# Minibinder mutations against a Chitinophagaceae universal stress protein

Target, a universal stress protein from Chitinophagaceae: MTNILVPTDFTAYSLMMAEQAMKNGNYEKCNIVLFHAFQPPVSPLDMLGAGHRDPSCELMSEPFRQACKQLKDSHGSRINKIIVRCMTGSTRSVFRNFVEANDIDLIYCPEDYYFKPVHDRSVDPQFLFKKCGVPVLKSGVRKTEPVYEQPFMPSFPMAAQ

Starting minibinder: GNLPPFEVTKKDGKYVVKILPAADLYEVHVDEDVHDGYLYMFVTNKETKKVWIVRVPVKDIKQ

The two are predicted to dock like this:
């Protein structure tokens, strides 16, 4: 069983990255850990708010949750589970502990990875991946099968998954 | 499953999607950012909750 960490910003594109992480190698079967890091709250008001809510609950839309389930189910011979794991912390020391605690074997982060914060406390994961004790794969096959179906308007590629 | 045809436009810096002719059956969540010339989105059937990950080349989007 291979545990693959993939950074997520809870977008449709980030789940395409997760699919590419699985397809990037000859893994017999894998777990996909969708990773997001948050800065700890730093003010008394932020601490009160953060103590009562996990920010990931607000960031995970229902389509994202359903797409994770469908991605796992459609690749059930190769994907054992897809899970979201958030880390509170911004240091490489905390991330190395996270890697060990979650049995991460490798990180998939393509070279064209683009960080945009989706939350005020979102952390760019790329710094965390440096010297983290596991390989970071930066290249992979960018495969999405477009579906062209536009009987009344210019055709747009659409992928059925 | 096939999706019905849809239209994407850019209005005030944001992408707007309309699914033709079945707009009431589907819900769309468009990513804010473009990747490698493509706009990615979730398209959800409201009745079945089935979700597709769909991409559209931005060069074909009307402004």
């Amino acid at each position: 069983m291979t545990n693959i960490l993939v950074p997520t910003d809870f977008t449709a594109y980030s789940l395409m990255m997760a699919e590419q992480a699985m397809k990037n190698g000859n893994y017999e079967k894998c777990n996909i850990v969708l990773f997001h890091a948050f800065q700890p709250p730093v003010s008394p008001l932020d601490m009160l708010g953060a103590g009562h809510r996990d920010p990931s609950c607000e960031l995970m839309s229902e389509p994202f949750r359903q797409a994770c389930k469908q991605l796992k189910d459609s690749h059930g011979s190769r994907i054992n589970k897809i899970i979201v794991r958030c880390m509170t912390g911004s240091t490489r020391s905390v991330f190395r502990n996270f890697v060990e605690a979650n049995d991460i074997d490798l990180i998939y982060c393509p070279e064209d990875y683009y960080f945009k914060p989706v939350h005020d406390r979102s952390v760019d994961p790329q710094f965390l991946f440096k010297k983290c004790g596991v390989p970071v794969l930066k290249s992979g096959v960018r495969k999405t099968e477009p579906v062209y179906e536009q009987p009344f308007m210019p055709s747009f590629p659409m992928a059925a998954q | 499953g096939n999706l019905p045809p849809f239209e994407v436009t850019k209005k005030d810096g944001k992408y707007v999607v309309k699914i033709l002719p079945a707009a009431d059956l589907y819900e769309v969540h468009v990513d804010e950012d473009v990747h490698d010339g493509y706009l990615y989105m979730f398209v959800t059937n409201k009745e079945t909750k089935k979700v597709w990950i769909v991409r559209v080349p931005v060069k074909d989007i009307k402004q």

All structures here are computed rather than measured, so every effect on binding is a prediction.

## Ala22 to Asp, His29 to Gln

In the starting binder, loop residue Ala22 has no lasting contact with the target, while His29, on strand 3, rests against target Pro63. Mutating both is predicted to boost binding, and this candidate becomes the incumbent, the design to beat.

Gln29 hydrogen-bonds to target Ser61, and Asp22 stays clear. The binder resettles, gaining contacts with target Tyr114, Ala12 and Leu15 while losing one with Phe156. Glutamine's flexible amide plausibly suits the serine hydroxyl, though neither mutation is tested alone.

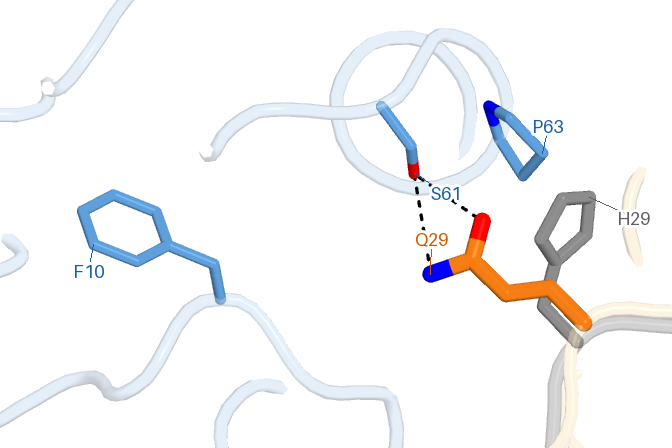
His29 to Gln near target Phe10, Ser61 and Pro63, with the old side chain gray, the new one orange and target residues blue. Dashes in these pictures mark polar contacts in a single prediction; a bond that most other predictions lack is treated as absent in the text.

## Asp31 to Asn, Phe42 to Tyr, Ile61 to Val

The binder's loop residue Asp31 hydrogen-bonds to the backbone of target Ala12 and Tyr13. Phe42, on strand 4, nestles among target Thr11, Ala12, Leu15, Pro63, Phe64 and Ala67, while binder Ile61 is away from the interface. These mutations are expected to hurt badly.

Asn31 loses the hydrogen bonds. Tyr42 bonds to the backbone of target Thr11 and Ala12 but gives up Leu15 and Ala67. Its hydroxyl may unseat the ring from a largely nonpolar pocket.

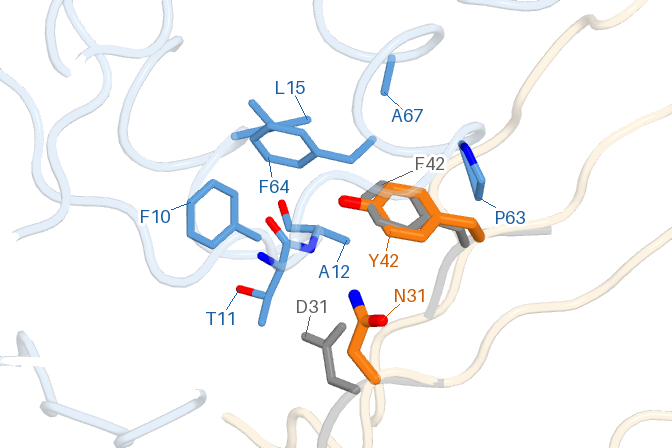
Phe42 to Tyr and Asp31 to Asn, with target Thr11, Ala12, Leu15, Pro63, Phe64 and Ala67.

## Thr9 to Ile, Asp31 to Ser, Phe42 to Tyr

This candidate mutates the same backbone-binding aspartate and pocket phenylalanine, plus the binder's non-contacting Thr9 on strand 1. The set is predicted to diminish binding sharply.

The binder cannot be placed reliably, so its contacts are unknown. Tyr42 is again a suspect, but again comes with the loss of Asp31.

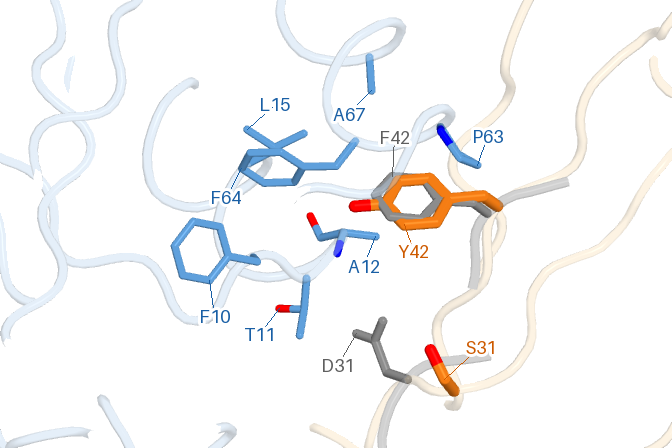
Phe42 to Tyr and Asp31 to Ser, with target Thr11, Ala12, Leu15, Pro63, Phe64 and Ala67.

## Phe6 to Leu, Tyr40 to Met, Arg55 to Pro

On the incumbent's strands, Phe6 leans on target Phe152, Tyr40 covers target Ala12, Tyr13 and Met16, and Arg55 grazes the target's C-terminal tail around Tyr148. The combination is predicted to be harmful.

Met40 keeps the tyrosine's partners and Pro55 meets target Pro146, but Leu6 disengages. Binder Lys49 also loses a backbone hydrogen bond to target Gln66. Proline, lacking an amide hydrogen, may disturb strand 5, and the lost aromatic rings could also matter.

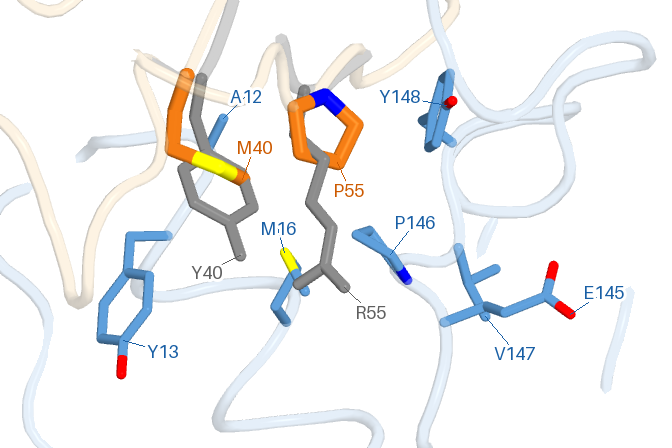
Arg55 to Pro and Tyr40 to Met, with target Ala12, Tyr13, Met16 and Glu145 through Tyr148.

## Lys50 to Arg, Arg55 to Ala

Both binder residues lie on strand 5, with Lys50 brushing target Gln70 and Arg55 skimming the tail. Predicted binding is essentially unchanged, and the incumbent stays.

Arg50 and Ala55 make only glancing contact, with target Gln70 and Tyr148 respectively. The long side chain at binder position 55 apparently contributes little in this arrangement.

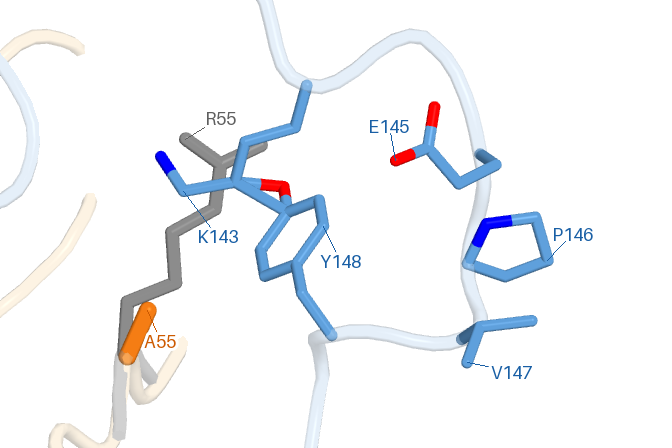
Arg55 to Ala beside target Lys143 and Glu145 through Tyr148.

## Asn2 to Val, Val8 to Ala, Tyr40 to His

Of these binder residues, only Tyr40 engages the target, at Ala12, Tyr13 and Met16. The mutations are expected to hurt.

His40 loses target Ala12, and the bond from binder Lys49 to target Gln66 disappears again. A smaller, more polar ring probably covers this patch less well, although Ala8 could also loosen the binder's strand 1.

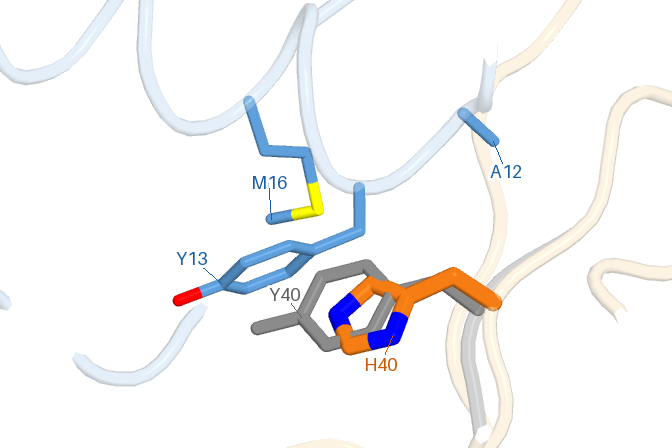
Tyr40 to His against target Ala12, Tyr13 and Met16.

## Leu3 to Met, Asp60 to Asn, Lys62 to Leu

All three sit in binder loops, and only Leu3 reaches the target, grazing Pro151. Mutating them is predicted to diminish binding.

The binder moves, and none of the new side chains holds a contact. So small a change in contacts does not explain the result.

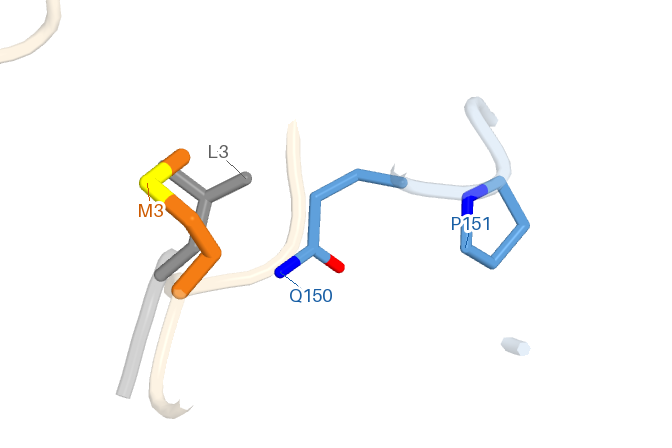
Leu3 to Met near target Gln150 and Pro151.

## Phe6 to Gln, Tyr40 to Phe, Arg55 to Asn

Binder Phe6 rests on target Phe152, Tyr40 spans the Ala12, Tyr13 and Met16 patch, and Arg55 lightly meets the tail. This set is predicted to be harmful.

Gln6 detaches, Phe40 loses target Ala12, and Asn55 only skims target Tyr148. New contacts with target Lys143 and Phe156 appear, but binder Lys49 again lets go of target Gln66. Every candidate lacking Tyr40 has lost that bond, suggesting the tyrosine helps seat the binder, though other mutations always accompany its removal.

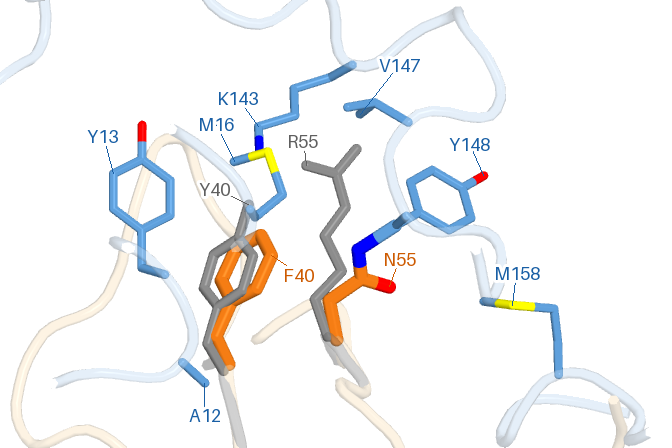
Tyr40 to Phe and Arg55 to Asn, with target Ala12, Tyr13, Met16, Val147 and Tyr148.

## Leu20 to Phe, Asp36 to Glu, Val56 to Glu

In the binder's loops, Leu20 has no target partner and Asp36 lies near the similarly charged target Asp112. Val56, on strand 5, touches target Phe152. Together the mutations are expected to hurt.

Glu36 presses against target Asp112, and Glu56 leaves Phe152. Crowding two negative charges and putting a charge in place of a hydrophobic contact are both plausible costs.

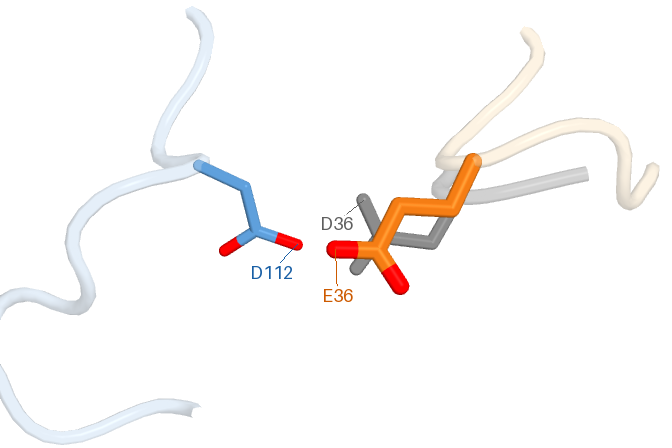
Asp36 to Glu next to target Asp112.

## Gly1 to Ser, Leu3 to Pro, Pro21 to Glu

Among these binder loop residues, Leu3 brushes target Pro151, while Gly1 and Pro21 have no partners. The candidate is predicted to boost binding and becomes the incumbent, carrying all three mutations forward.

Pro3 lies against target Tyr148, and binder Arg55 gains a salt bridge to target Glu149 as the complex adjusts. Ser1 and Glu21 remain unengaged. Proline often pairs well with aromatic rings and may steady the binder's N-terminus, but its contribution is not isolated.

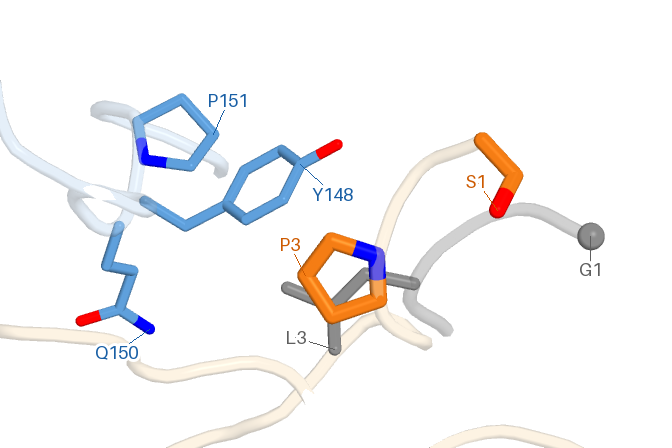
Leu3 to Pro and Gly1 to Ser, with target Tyr148, Gln150 and Pro151.

## Asn2 to Pro, Val16 to Ile, Ala23 to Pro

The new incumbent's Asn2 grazes target Tyr148, whereas Val16 on strand 2 and Ala23 in a loop are off the interface. The mutations are predicted to be harmless but bring no gain, so they are dropped.

None of the replacements engages the target, which suggests the light touch from Asn2 is dispensable.

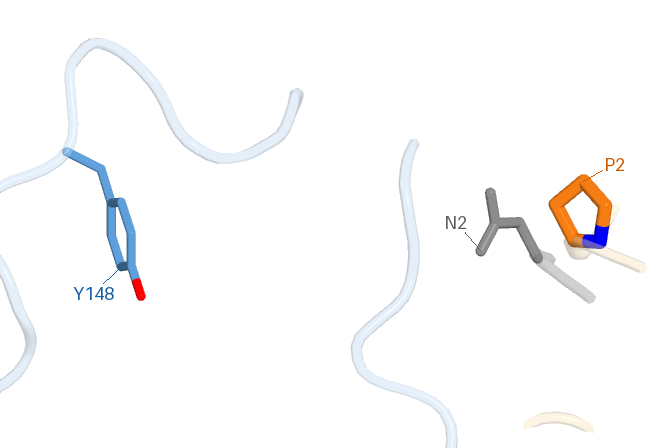
Asn2 to Pro near target Tyr148.

## Leu20 to Val, Val34 to Ile, Phe42 to Asp

Binder loop residues Leu20 and Val34 make no lasting contact, while Phe42 fills the pocket lined by target Leu15, Pro63, Phe64 and Ala67. The predicted harm is severe.

No dependable binding arrangement emerges. The likeliest cause is Asp42, which removes the ring and offers a charge to a hydrophobic pocket. The other mutations are conservative.

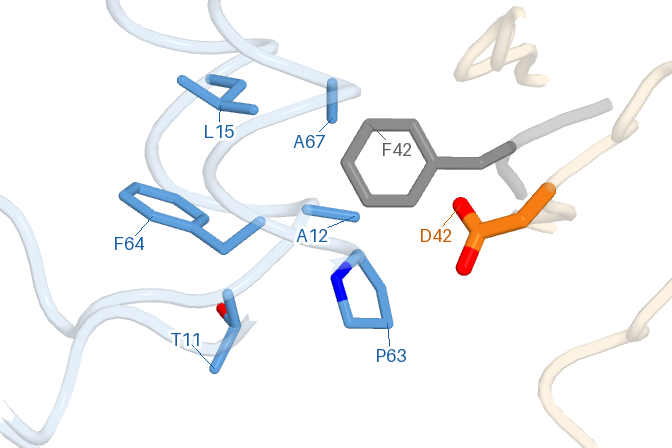
Phe42 to Asp among target Thr11, Ala12, Leu15, Pro63, Phe64 and Ala67.

## Val34 to Leu, Lys50 to Phe

The binder's Val34 has no partner, and its Lys50 just reaches target Gln70. This pair is expected neither to help nor to hurt, and is set aside.

Phe50 sits more fully against target Gln70. Meanwhile, binder Lys49 loses its bond to target Gln66, and Arg55 loses both its salt bridge and a backbone hydrogen bond to target Tyr148. Gains and losses may cancel.

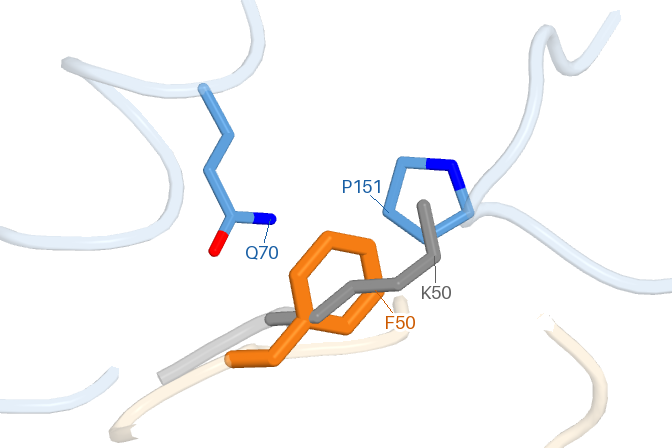
Lys50 to Phe, with target Gln70 and Pro151.

## Pro3 to Val, Glu21 to Lys

Binder Pro3 lies on target Tyr148, and Glu21 is out of contact. No real change in binding is predicted, so the incumbent remains.

Val3 keeps target Tyr148 and adds Gln150, while Lys21 touches nothing. A compact nonpolar residue seems sufficient at position 3, and the charge at 21 appears unimportant.

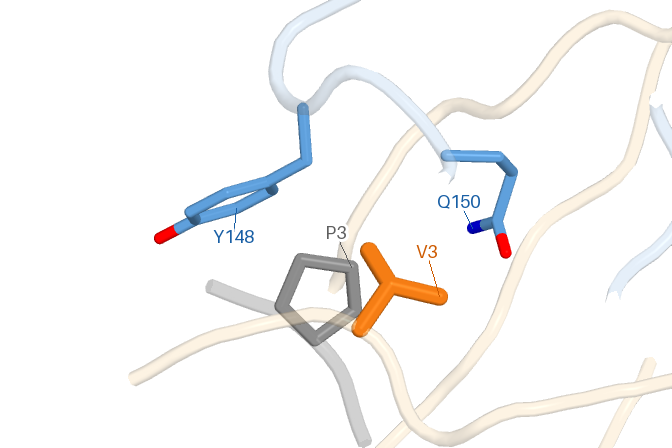
Pro3 to Val against target Tyr148 and Gln150.

## Glu21 to Ile, Asp60 to Tyr

Binder Glu21 has no partner, while Asp60 now rests against target Phe152. These loop mutations are predicted to be neutral and are not kept.

Ile21 stays clear, and Tyr60 meets target Glu149, whose salt bridge to binder Arg55 disappears. Binder Phe6 and Pro57 pick up target Tyr148 and Val147, so the tail seems to trade one set of contacts for another.

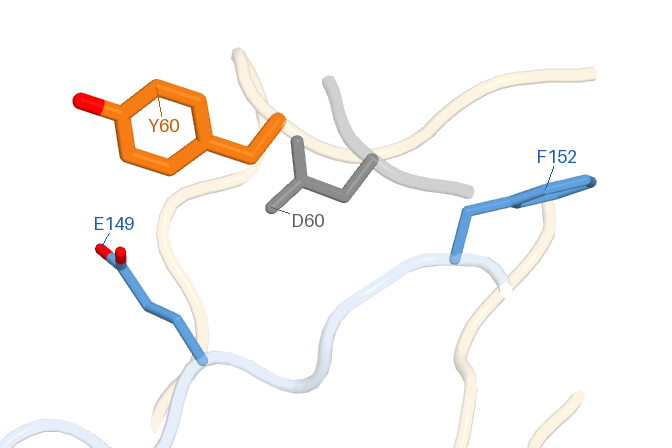
Asp60 to Tyr near target Glu149 and Phe152.

## Asn2 to Tyr, Pro5 to Met

Near the binder's N-terminus, Asn2 and Pro5 lightly touch target Tyr148 and Met153, respectively. Enlarging both is predicted to diminish binding.

Met5 settles on target Met153 and Pro154, and Tyr2 grazes Glu149. Binder Arg55 loses its salt bridge and its backbone bond to target Tyr148. The added bulk may displace the tail, but the Phe50 candidate tolerates the same losses, so they are at most a partial explanation.

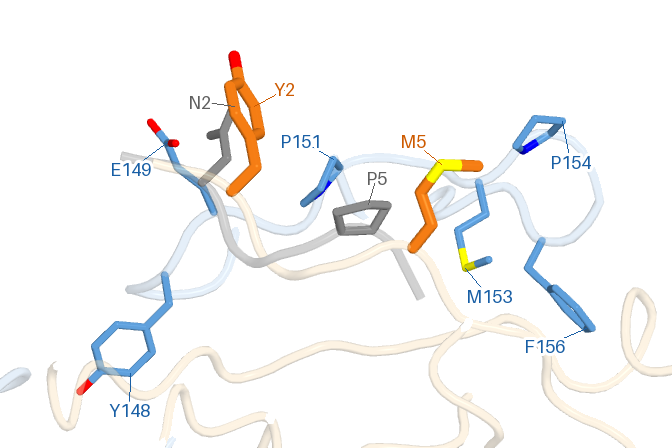
Asn2 to Tyr and Pro5 to Met, with target Tyr148, Glu149, Met153 and Pro154.

## Pro5 to Tyr, Asp31 to Leu

Binder Pro5 skims target Met153, and Asp31 hydrogen-bonds to the backbone of target Ala12 and Tyr13. The pair is predicted to be harmless, with no advantage over the incumbent.

Tyr5 meets target Pro151, and Leu31 only brushes target Phe10 and Thr11. Binder Asp33 leaves target Tyr114 and Lys116 to hydrogen-bond with Thr11 and the Ala12 backbone, probably standing in for Asp31. Since Asp31 can be lost here, Tyr42 looks the stronger suspect in the earlier candidates that changed both.

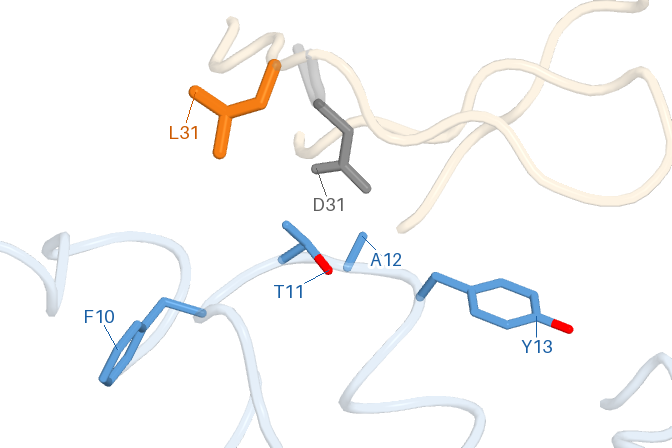
Asp31 to Leu beside target Phe10, Thr11, Ala12 and Tyr13.

## The final design and what the predictions favor

The best design carries Gly1 to Ser, Leu3 to Pro, Pro21 to Glu, Ala22 to Asp and His29 to Gln. It is predicted to bind far better than the start, with a confidently modeled interface.

Final minibinder: SNPPPFEVTKKDGKYVVKILEDADLYEVQVDEDVHDGYLYMFVTNKETKKVWIVRVPVKDIKQ

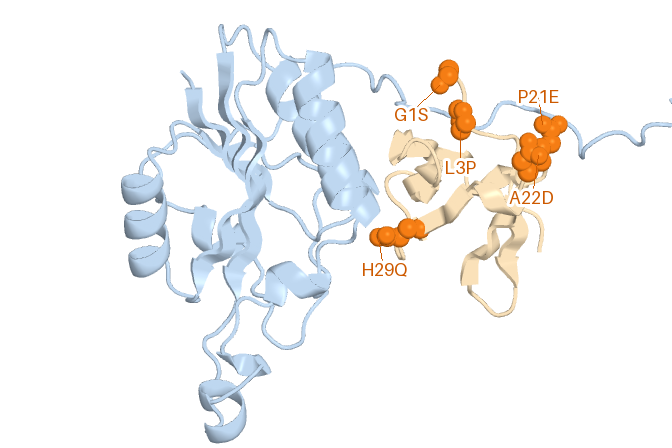
The final complex, with the target pale blue, the binder pale orange and side chains that differ from the start as orange spheres.

Above all, the predictions favor phenylalanine at binder position 42, in the pocket around target Leu15, Pro63, Phe64 and Ala67. Next to it, they favor tyrosine at 40, covering target Ala12, Tyr13 and Met16. Both preferences rest on candidates with several mutations.

Among polar contacts, they favor a binder aspartate near the backbone of target Ala12, supplied by Asp31 or, in its absence, Asp33. The final design also pairs binder Asp33 with target Lys116 and Gln29 with target Ser61.

Binder strand 5 makes backbone hydrogen bonds to target Gln66, Gln70 and Tyr148, while its Ile53 covers target Leu15 and Val147. A compact proline or valine at binder position 3 suits target Tyr148. Other tail contacts, including the salt bridge from binder Arg55, look exchangeable.

The predictions argue against a hydroxyl or charge at binder position 42 and against replacing Tyr40. More tentatively, they discourage a longer acidic side chain near target Asp112, a charge at binder position 56, and enlarging binder positions 2 and 5 together.